Side-chain substitutions in a minibinder against UPF0102 protein DL240_08485

Target, UPF0102 protein DL240_08485 from Bradymonadales: MNAGQCDWIHTGDREQLGAAGEDLARRHLERSGWTIEAQNVRFRHGELDLVACQELACGELLVAFIEVKSRRRCDRYSPALAVGFRKRRTIARLAQEYIRARGRRQARYRFDVITVDYSSRPASLQHIQGAFDASGNTC

Starting minibinder, 81 residues: MSLREYVRYLMDMARYLEAAAKDENRKRPIRRLLNFLEKIYRLVEAIDRGESDSKLDDEEVRDFLDDVDDYLEVVEEELAQ

In silico complex, binder last:
Amino acid sequence: MNAGQCDWIHTGDREQLGAAGEDLARRHLERSGWTIEAQNVRFRHGELDLVACQELACGELLVAFIEVKSRRRCDRYSPALAVGFRKRRTIARLAQEYIRARGRRQARYRFDVITVDYSSRPASLQHIQGAFDASGNTC
Amino acid sequence: MSLREYVRYLMDMARYLEAAAKDENRKRPIRRLLNFLEKIYRLVEAIDRGESDSKLDDEEVRDFLDDVDDYLEVVEEELAQ
């Protein structure tokens, strides 16, 4: 029985398009004047997709923790592009660990979501700034 | 365009773009796609030669290739800047 042959394609395309989606998000941020400080930062209990920074007009540093969500063209269901509460809490916790490790004096922190939707041509990208707060609550 | 021709076209584009990319962070996602496309290409070749009983869902594979094409077009456009 060769029922599993399409499974390796199906599993593999999720991994590759996820990485491609993160790259599209990174390129978007760079075009928008952000500096990519880190990507795919691993911790024992999860991962931060992108950490980007930008100097504000007032001279203060804005640091955004950005979660990337992708939707594939062939998806018969529109997968939820929203980041769930448990994931938002995890991201906020990992961000605290990241901040502590860096020892930065002055910065303003924000949690963003970038969605990459392959259902349109070309792929459509939305940057949702300030999508949730440090408690994981949506704004 | 046949499935084999489409995969080969995308592989050629990915090879060019990976070679032209400035750093490892830009190369890595392209290289991952290229490696996966090579697996698909080998399977399609084996099927064409009668060396594999595998069946490919043409529509599902083409949907993936369309997504790859969309990504590579963004990379190519930014390289031209």

The site comprises a helical surface of the target, from Gln5 to Arg31, and loops at Arg72 to Cys74 and Tyr118 to Ala123. It mixes nonpolar side chains with acidic residues and several arginines. All structures and binding effects are computed rather than measured. Each variant is made from, and compared with, the best design so far, called the template. The first template is the starting design, which cannot be placed reliably on the target.

The N25H/P29D variant's predicted affinity for the target decreases. Both substitutions lie in binder helix 2, but neither design has a dependable binding mode, so contacts cannot explain the loss.

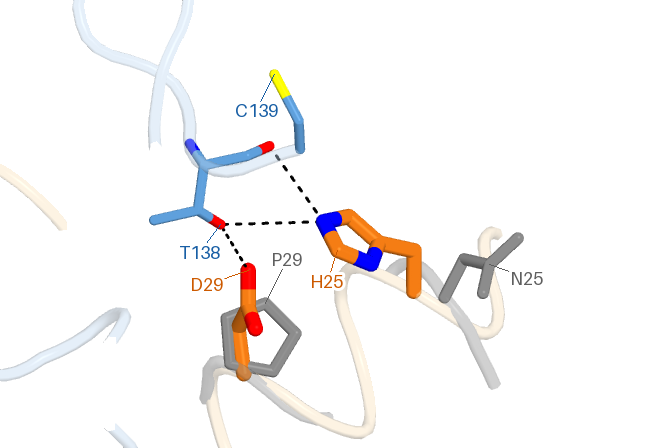
N25H/P29D near target Thr138 and Cys139, with the old binder laid onto the new pose; old side chains are gray, new ones orange and target residues blue. In every panel, a dashed line is a polar contact in that particular model; a bond that most other predictions lack is treated as absent in the text.

Against the target, N25S makes for a worse predicted binder. A smaller polar side chain at this helix 2 position leaves the placement unresolved, and the starting design remains the template.

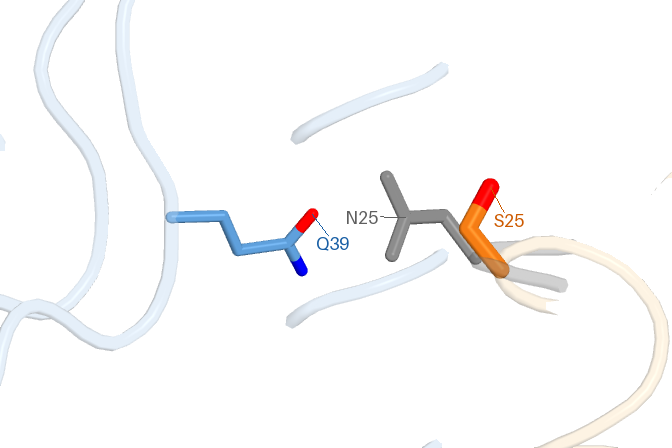
N25S with target Gln39.

For E60Y/E73S, the computed verdict is a large gain. With two glutamates gone from helix 3, the binder takes up a defined position. Its Tyr60 lies against target His10 and Asp13 and hydrogen-bonds to Asp13 and Arg72, while its Ser73 makes no consistent contact. Tyrosine plausibly suits the neighborhood of an aspartate better than glutamate does, although this variant does not separate the two substitutions. Both enter the template.

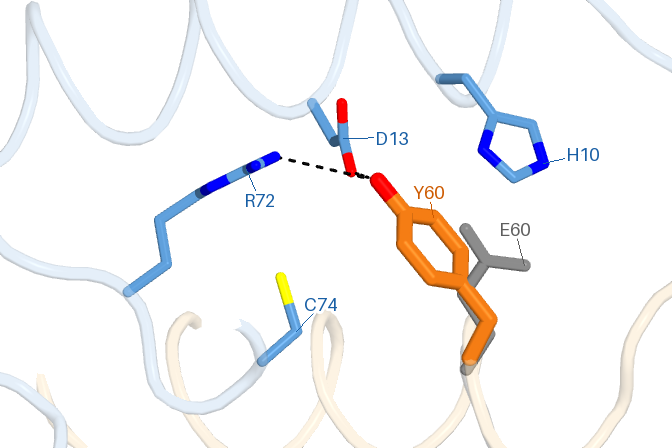
E60Y among target His10, Asp13, Arg72 and Cys74.

The F64K variant's affinity is expected to sink far below the template's. Binder Phe64, in helix 3, rests on target Asp13 and Leu17, and with lysine the binding mode becomes uncertain. Nonpolar coverage appears to matter more here than a possible charge pair with the aspartate.

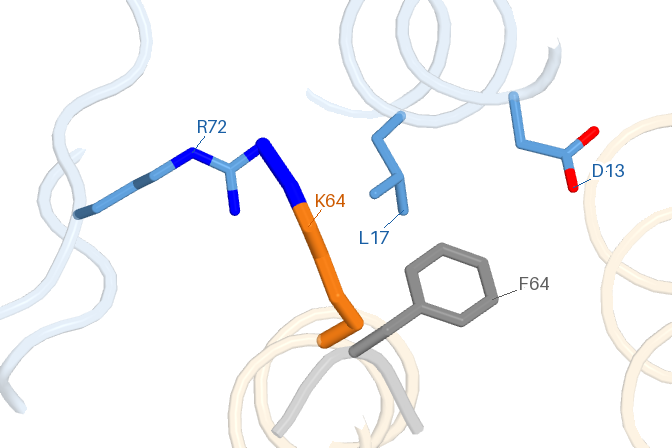
F64K beside target Asp13, Leu17 and Arg72.

With E78I, the binder is predicted to hold the target much more loosely. Binder Glu78, near the end of helix 3, forms a salt bridge with target Arg27. Isoleucine cannot pair with that charge, which may be why no reliable complex emerges.

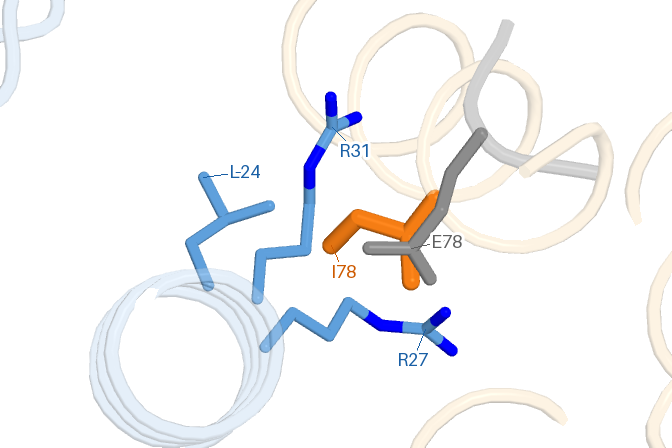
E78I overlaid on the template's pose, with target Leu24, Arg27 and Arg31.

The Y60W variant's modelled affinity decreases sharply, and its placement is uncertain. Tryptophan is still aromatic, but it is bulkier and lacks tyrosine's hydroxyl, so it may be unable to reproduce the fit against target His10 and the hydrogen bonds to Asp13 and Arg72.

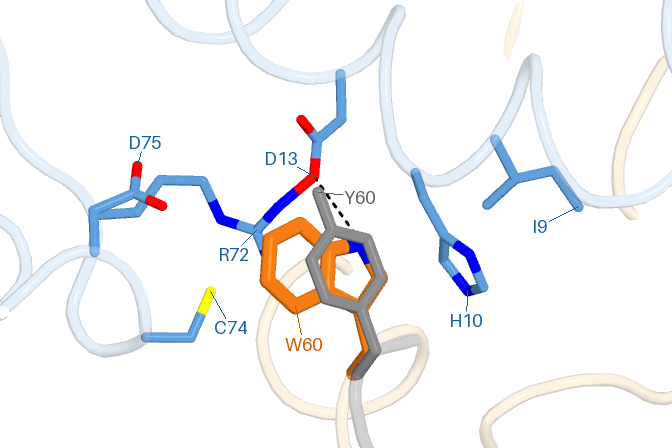
Y60W among target Ile9, His10, Asp13 and Arg72.

Y71P makes for a far worse predicted binder, with no well-defined complex. Binder Tyr71 covers target Ala20, Asp23 and Leu24 and hydrogen-bonds to Asp23. Proline removes the aromatic ring and hydroxyl and, lacking a backbone NH, probably also distorts helix 3.

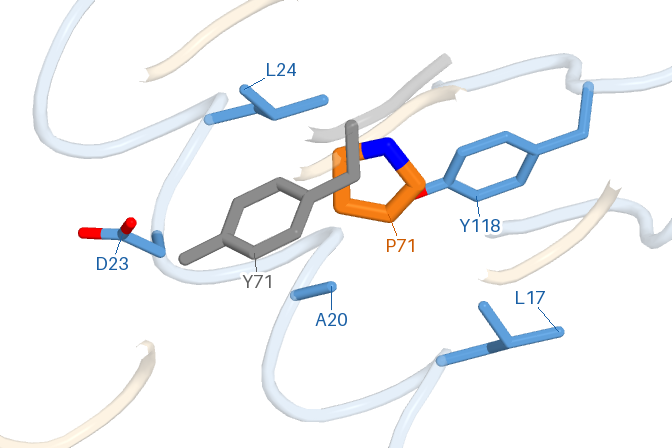
Y71P overlaid on the template's pose, with target Ala20, Asp23 and Leu24.

For F64I, the computed verdict is a large loss, and the binder's position is no longer clear. Hydrophobicity alone seems insufficient over target Asp13 and Leu17. Like lysine, the β-branched isoleucine lacks the broad, flat face of phenylalanine.

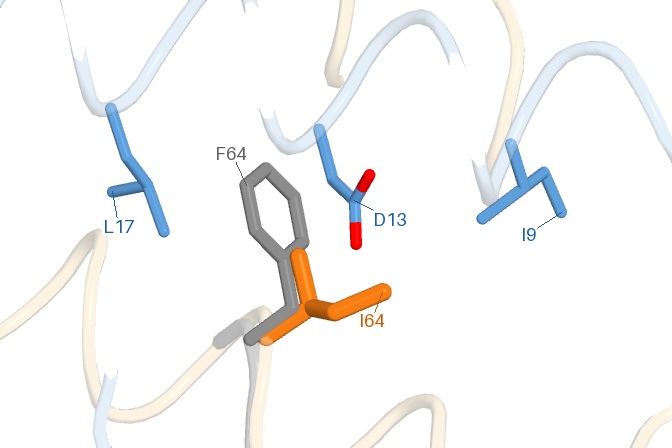
F64I overlaid on the template's pose, with target Ile9, Asp13 and Leu17.

The Y60E variant's affinity is expected to fall far below the template's. Restoring glutamate removes the ring that meets target His10 and puts a negative charge where target Asp13 could repel it. The defined binding mode disappears although binder Ser73 remains, so the earlier gain depends on Tyr60.

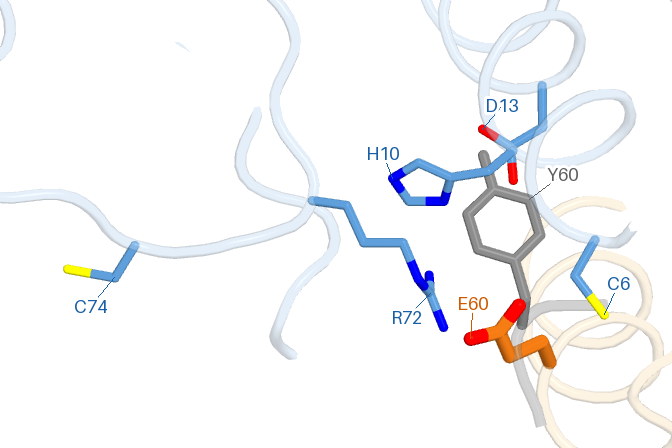
Y60E with target His10, Asp13 and Arg72.

With I40Q, predicted binding is much looser and the complex is poorly defined. Binder Ile40, in helix 2, sits against target Trp8, and a polar amide is presumably a poor partner for that indole ring.

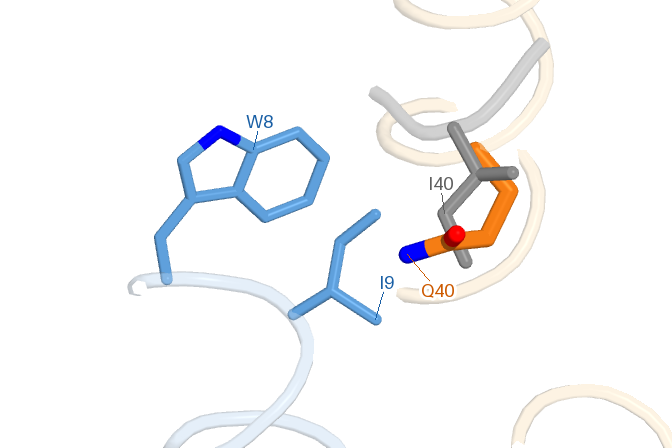
I40Q overlaid on the template's pose, with target Trp8 and Ile9.

The D70A variant's predicted affinity increases greatly. Asp70, in binder helix 3, only grazes target Tyr118, Ser120, Arg121 and Ala123. Alanine settles against Tyr118 and Ala123 and makes a main-chain hydrogen bond with the latter's backbone, suggesting that a small, uncharged residue lets the helix approach this loop. Binder Ser73 gains a hydrogen bond to target Arg121, and binder Leu33 reaches target Gln16. The gain comes even though binder Leu43 leaves target Cys6 and the Arg26 residues of the two chains draw close. D70A joins the template.

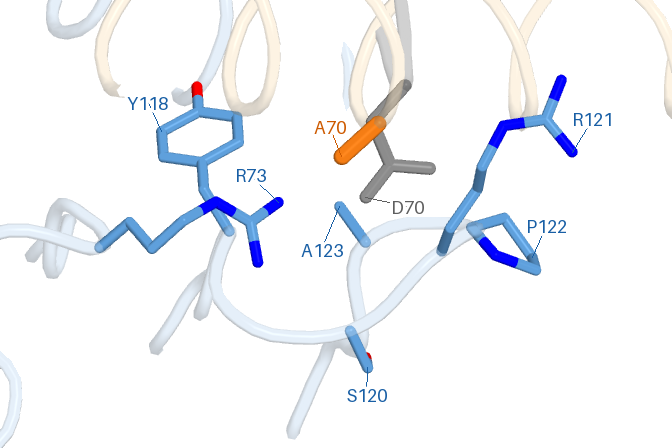
D70A beside target Tyr118, Ser120, Arg121 and Ala123.

Against the target, F36Q makes for a far worse predicted binder, without a reliable placement. Phe36, in binder helix 2, spans target Trp8, Ile9, Gly12, Asp13 and Gln16. Its ring probably fills the shallow space above the glycine in a way that flexible, polar glutamine cannot.

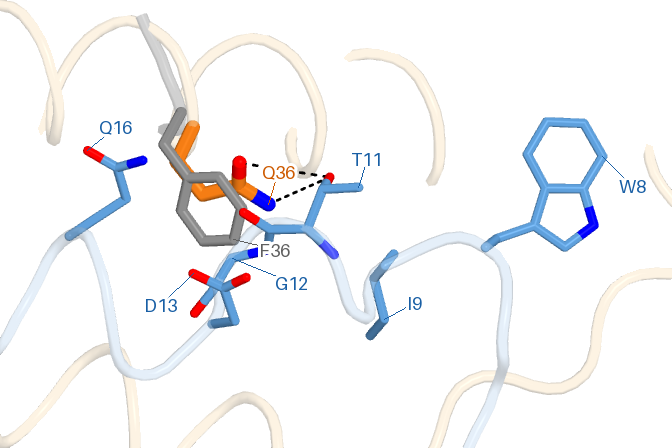
F36Q among target Trp8, Ile9, Gly12, Asp13 and Gln16.

For Y71M, the computed result is a large loss, with the binding mode unresolved. Binder Tyr71 now touches target Tyr118 as well as Ala20, Asp23 and Leu24. Methionine suits a helix well, so this loss points to the missing ring, the missing hydrogen bond to Asp23, or both.

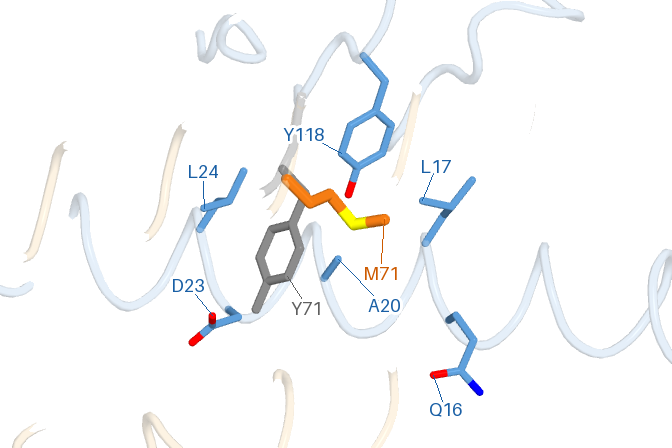
Y71M overlaid on the template's pose, with target Ala20, Asp23, Leu24 and Tyr118.

The N25K variant's affinity is expected to drop below the template's. Binder Asn25 has a backbone hydrogen bond with target Arg26. Lysine instead lies along that arginine and forms a salt bridge with target Glu30, and the two Arg26 residues separate. These changes look favorable, so the contacts do not readily explain the result, unless the lost hydrogen bond outweighs them.

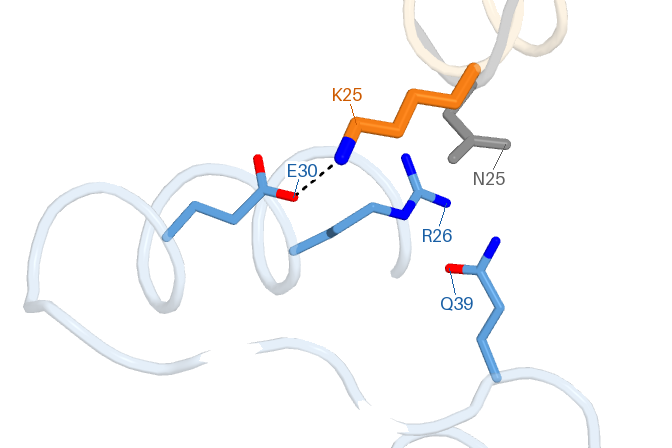
N25K with target Arg26, Glu30 and Gln39.

With L33Q/Y71W, the binder is predicted to bind much more loosely and has no clear position. In the template, binder Leu33 meets target Gln16, and binder Tyr71 hydrogen-bonds to target Asp23. The larger indole may fit poorly over target Ala20 and Leu24, but the loss cannot be assigned to either substitution alone.

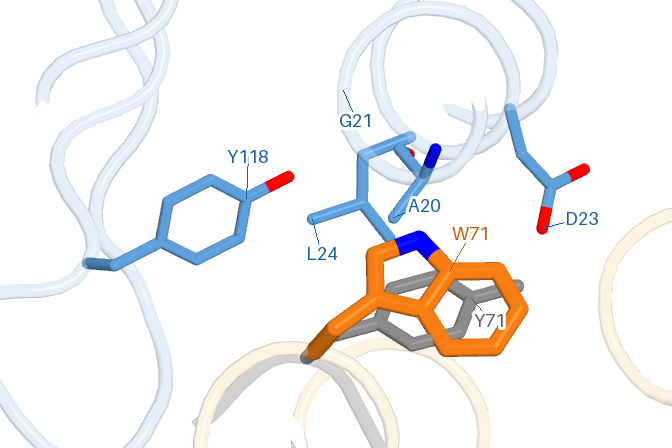
Y71W overlaid on the template's pose, with target Ala20, Asp23, Leu24 and Tyr118.

The D67Q/E77I variant's modelled affinity decreases sharply. In binder helix 3, Gln67 keeps the contacts of Asp67 with target Leu17, Arg73 and Tyr118, but loses the salt bridge to Arg73 and the hydrogen bond to its backbone. Binder Ile77 touches target Pro122, as glutamate does. Hydrogen bonds from binder Tyr60 to target Arg72 and from binder Asp66 to target Arg73 also disappear. A disturbed loop interface may be the cause, though either substitution could be responsible.

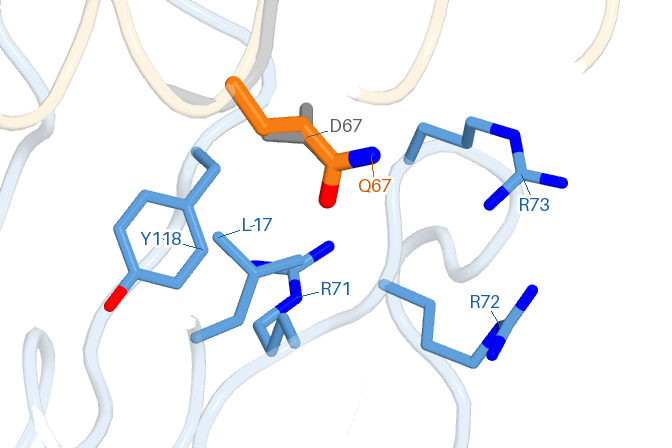
D67Q among target Leu17, Arg72, Arg73 and Tyr118.

D67A makes for a better predicted binder. Alanine also gives up the bonds to target Arg73, so that salt bridge appears dispensable, and it stays against target Leu17 and Tyr118. Target Arg72 gains a salt bridge with binder Asp63, along with packing and a backbone hydrogen bond with binder Tyr60. Binder Asp66 loses its backbone hydrogen bond with target Arg73, and the two Arg26 residues move apart. A methyl group may leave room for this rearrangement where glutamine does not. D67A joins the template.

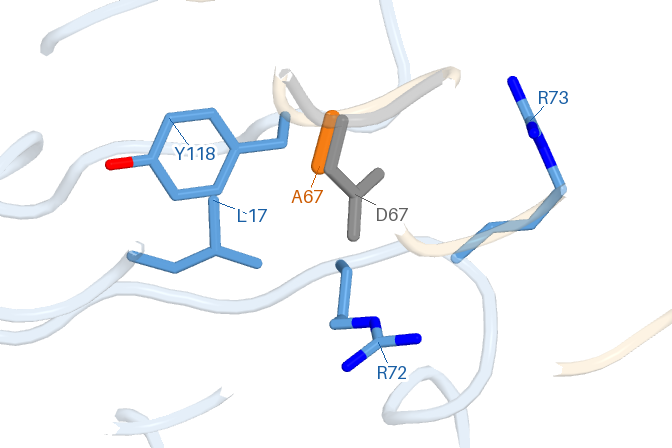
D67A beside target Leu17, Arg72, Arg73 and Tyr118.

For R26W/F36I, the computed verdict is a large loss. At binder position 26, tryptophan still touches target Arg27 and removes a like-charge pairing with it, but forfeits the salt bridge to target Glu30. Binder Ile36 retains target Trp8, Gly12 and Asp13 but, unlike phenylalanine, falls short of Gln16. Binder Tyr71 also loses contact with target Tyr118. Either substitution may contribute, and neither is kept.

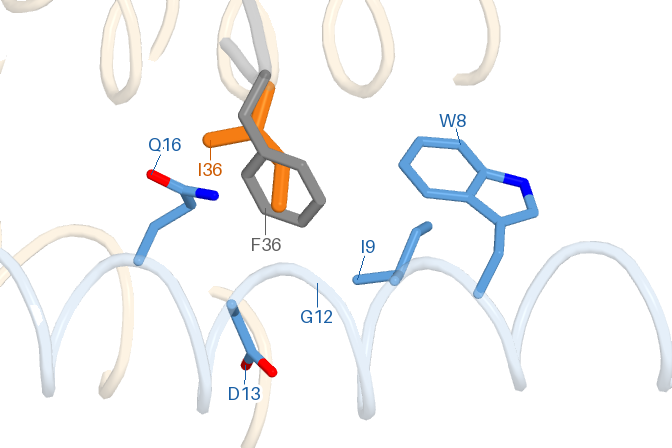
F36I among target Trp8, Gly12, Asp13 and Gln16.

The best design overall carries E60Y/D67A/D70A/E73S. It has a well-defined modelled interface and is predicted to bind far better than the starting design.

Final sequence: MSLREYVRYLMDMARYLEAAAKDENRKRPIRRLLNFLEKIYRLVEAIDRGESDSKLDDEYVRDFLDAVDAYLSVVEEELAQ

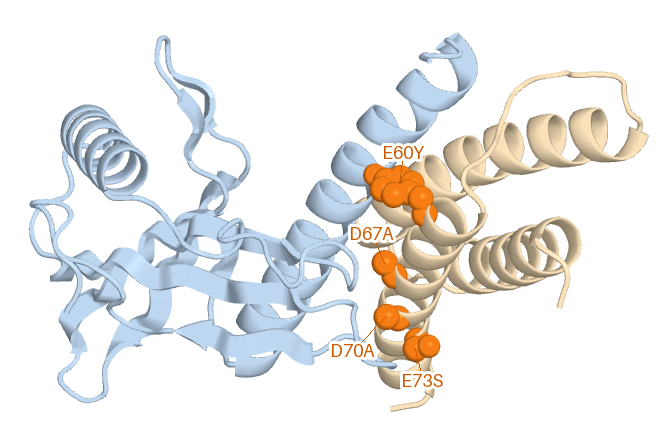
The final complex, with the target pale blue, the binder pale orange and the side chains that differ from the start as orange spheres.

The predictions favor a binder that presents aromatic rings to the target's helical surface and small side chains to its loops. On binder helix 3, this means Tyr60 at target His10, Asp13 and Arg72, Phe64 over target Leu17, and Tyr71 across target Ala20 and Leu24 with a hydrogen bond to Asp23. Alanine is preferred to aspartate at binder positions 67 and 70, beside target Tyr118. On helix 2, nonpolar Phe36 and Ile40 cover the region around target Trp8. At the edge, the predictions favor acidic Glu78 facing target Arg27 and Arg31. Binder Asp63, Asp66, Asp69 and Ser73 also pair with target arginines, although their individual contributions are untested.

The predictions argue against polar replacements at binder positions 36, 40 and 64, proline at 71, and serine or lysine in place of Asn25. Even the seemingly conservative Y60W, F64I and Y71M carry large predicted costs, which suggests that this surface requires particular ring shapes and hydrogen-bonding groups as well as hydrophobic bulk.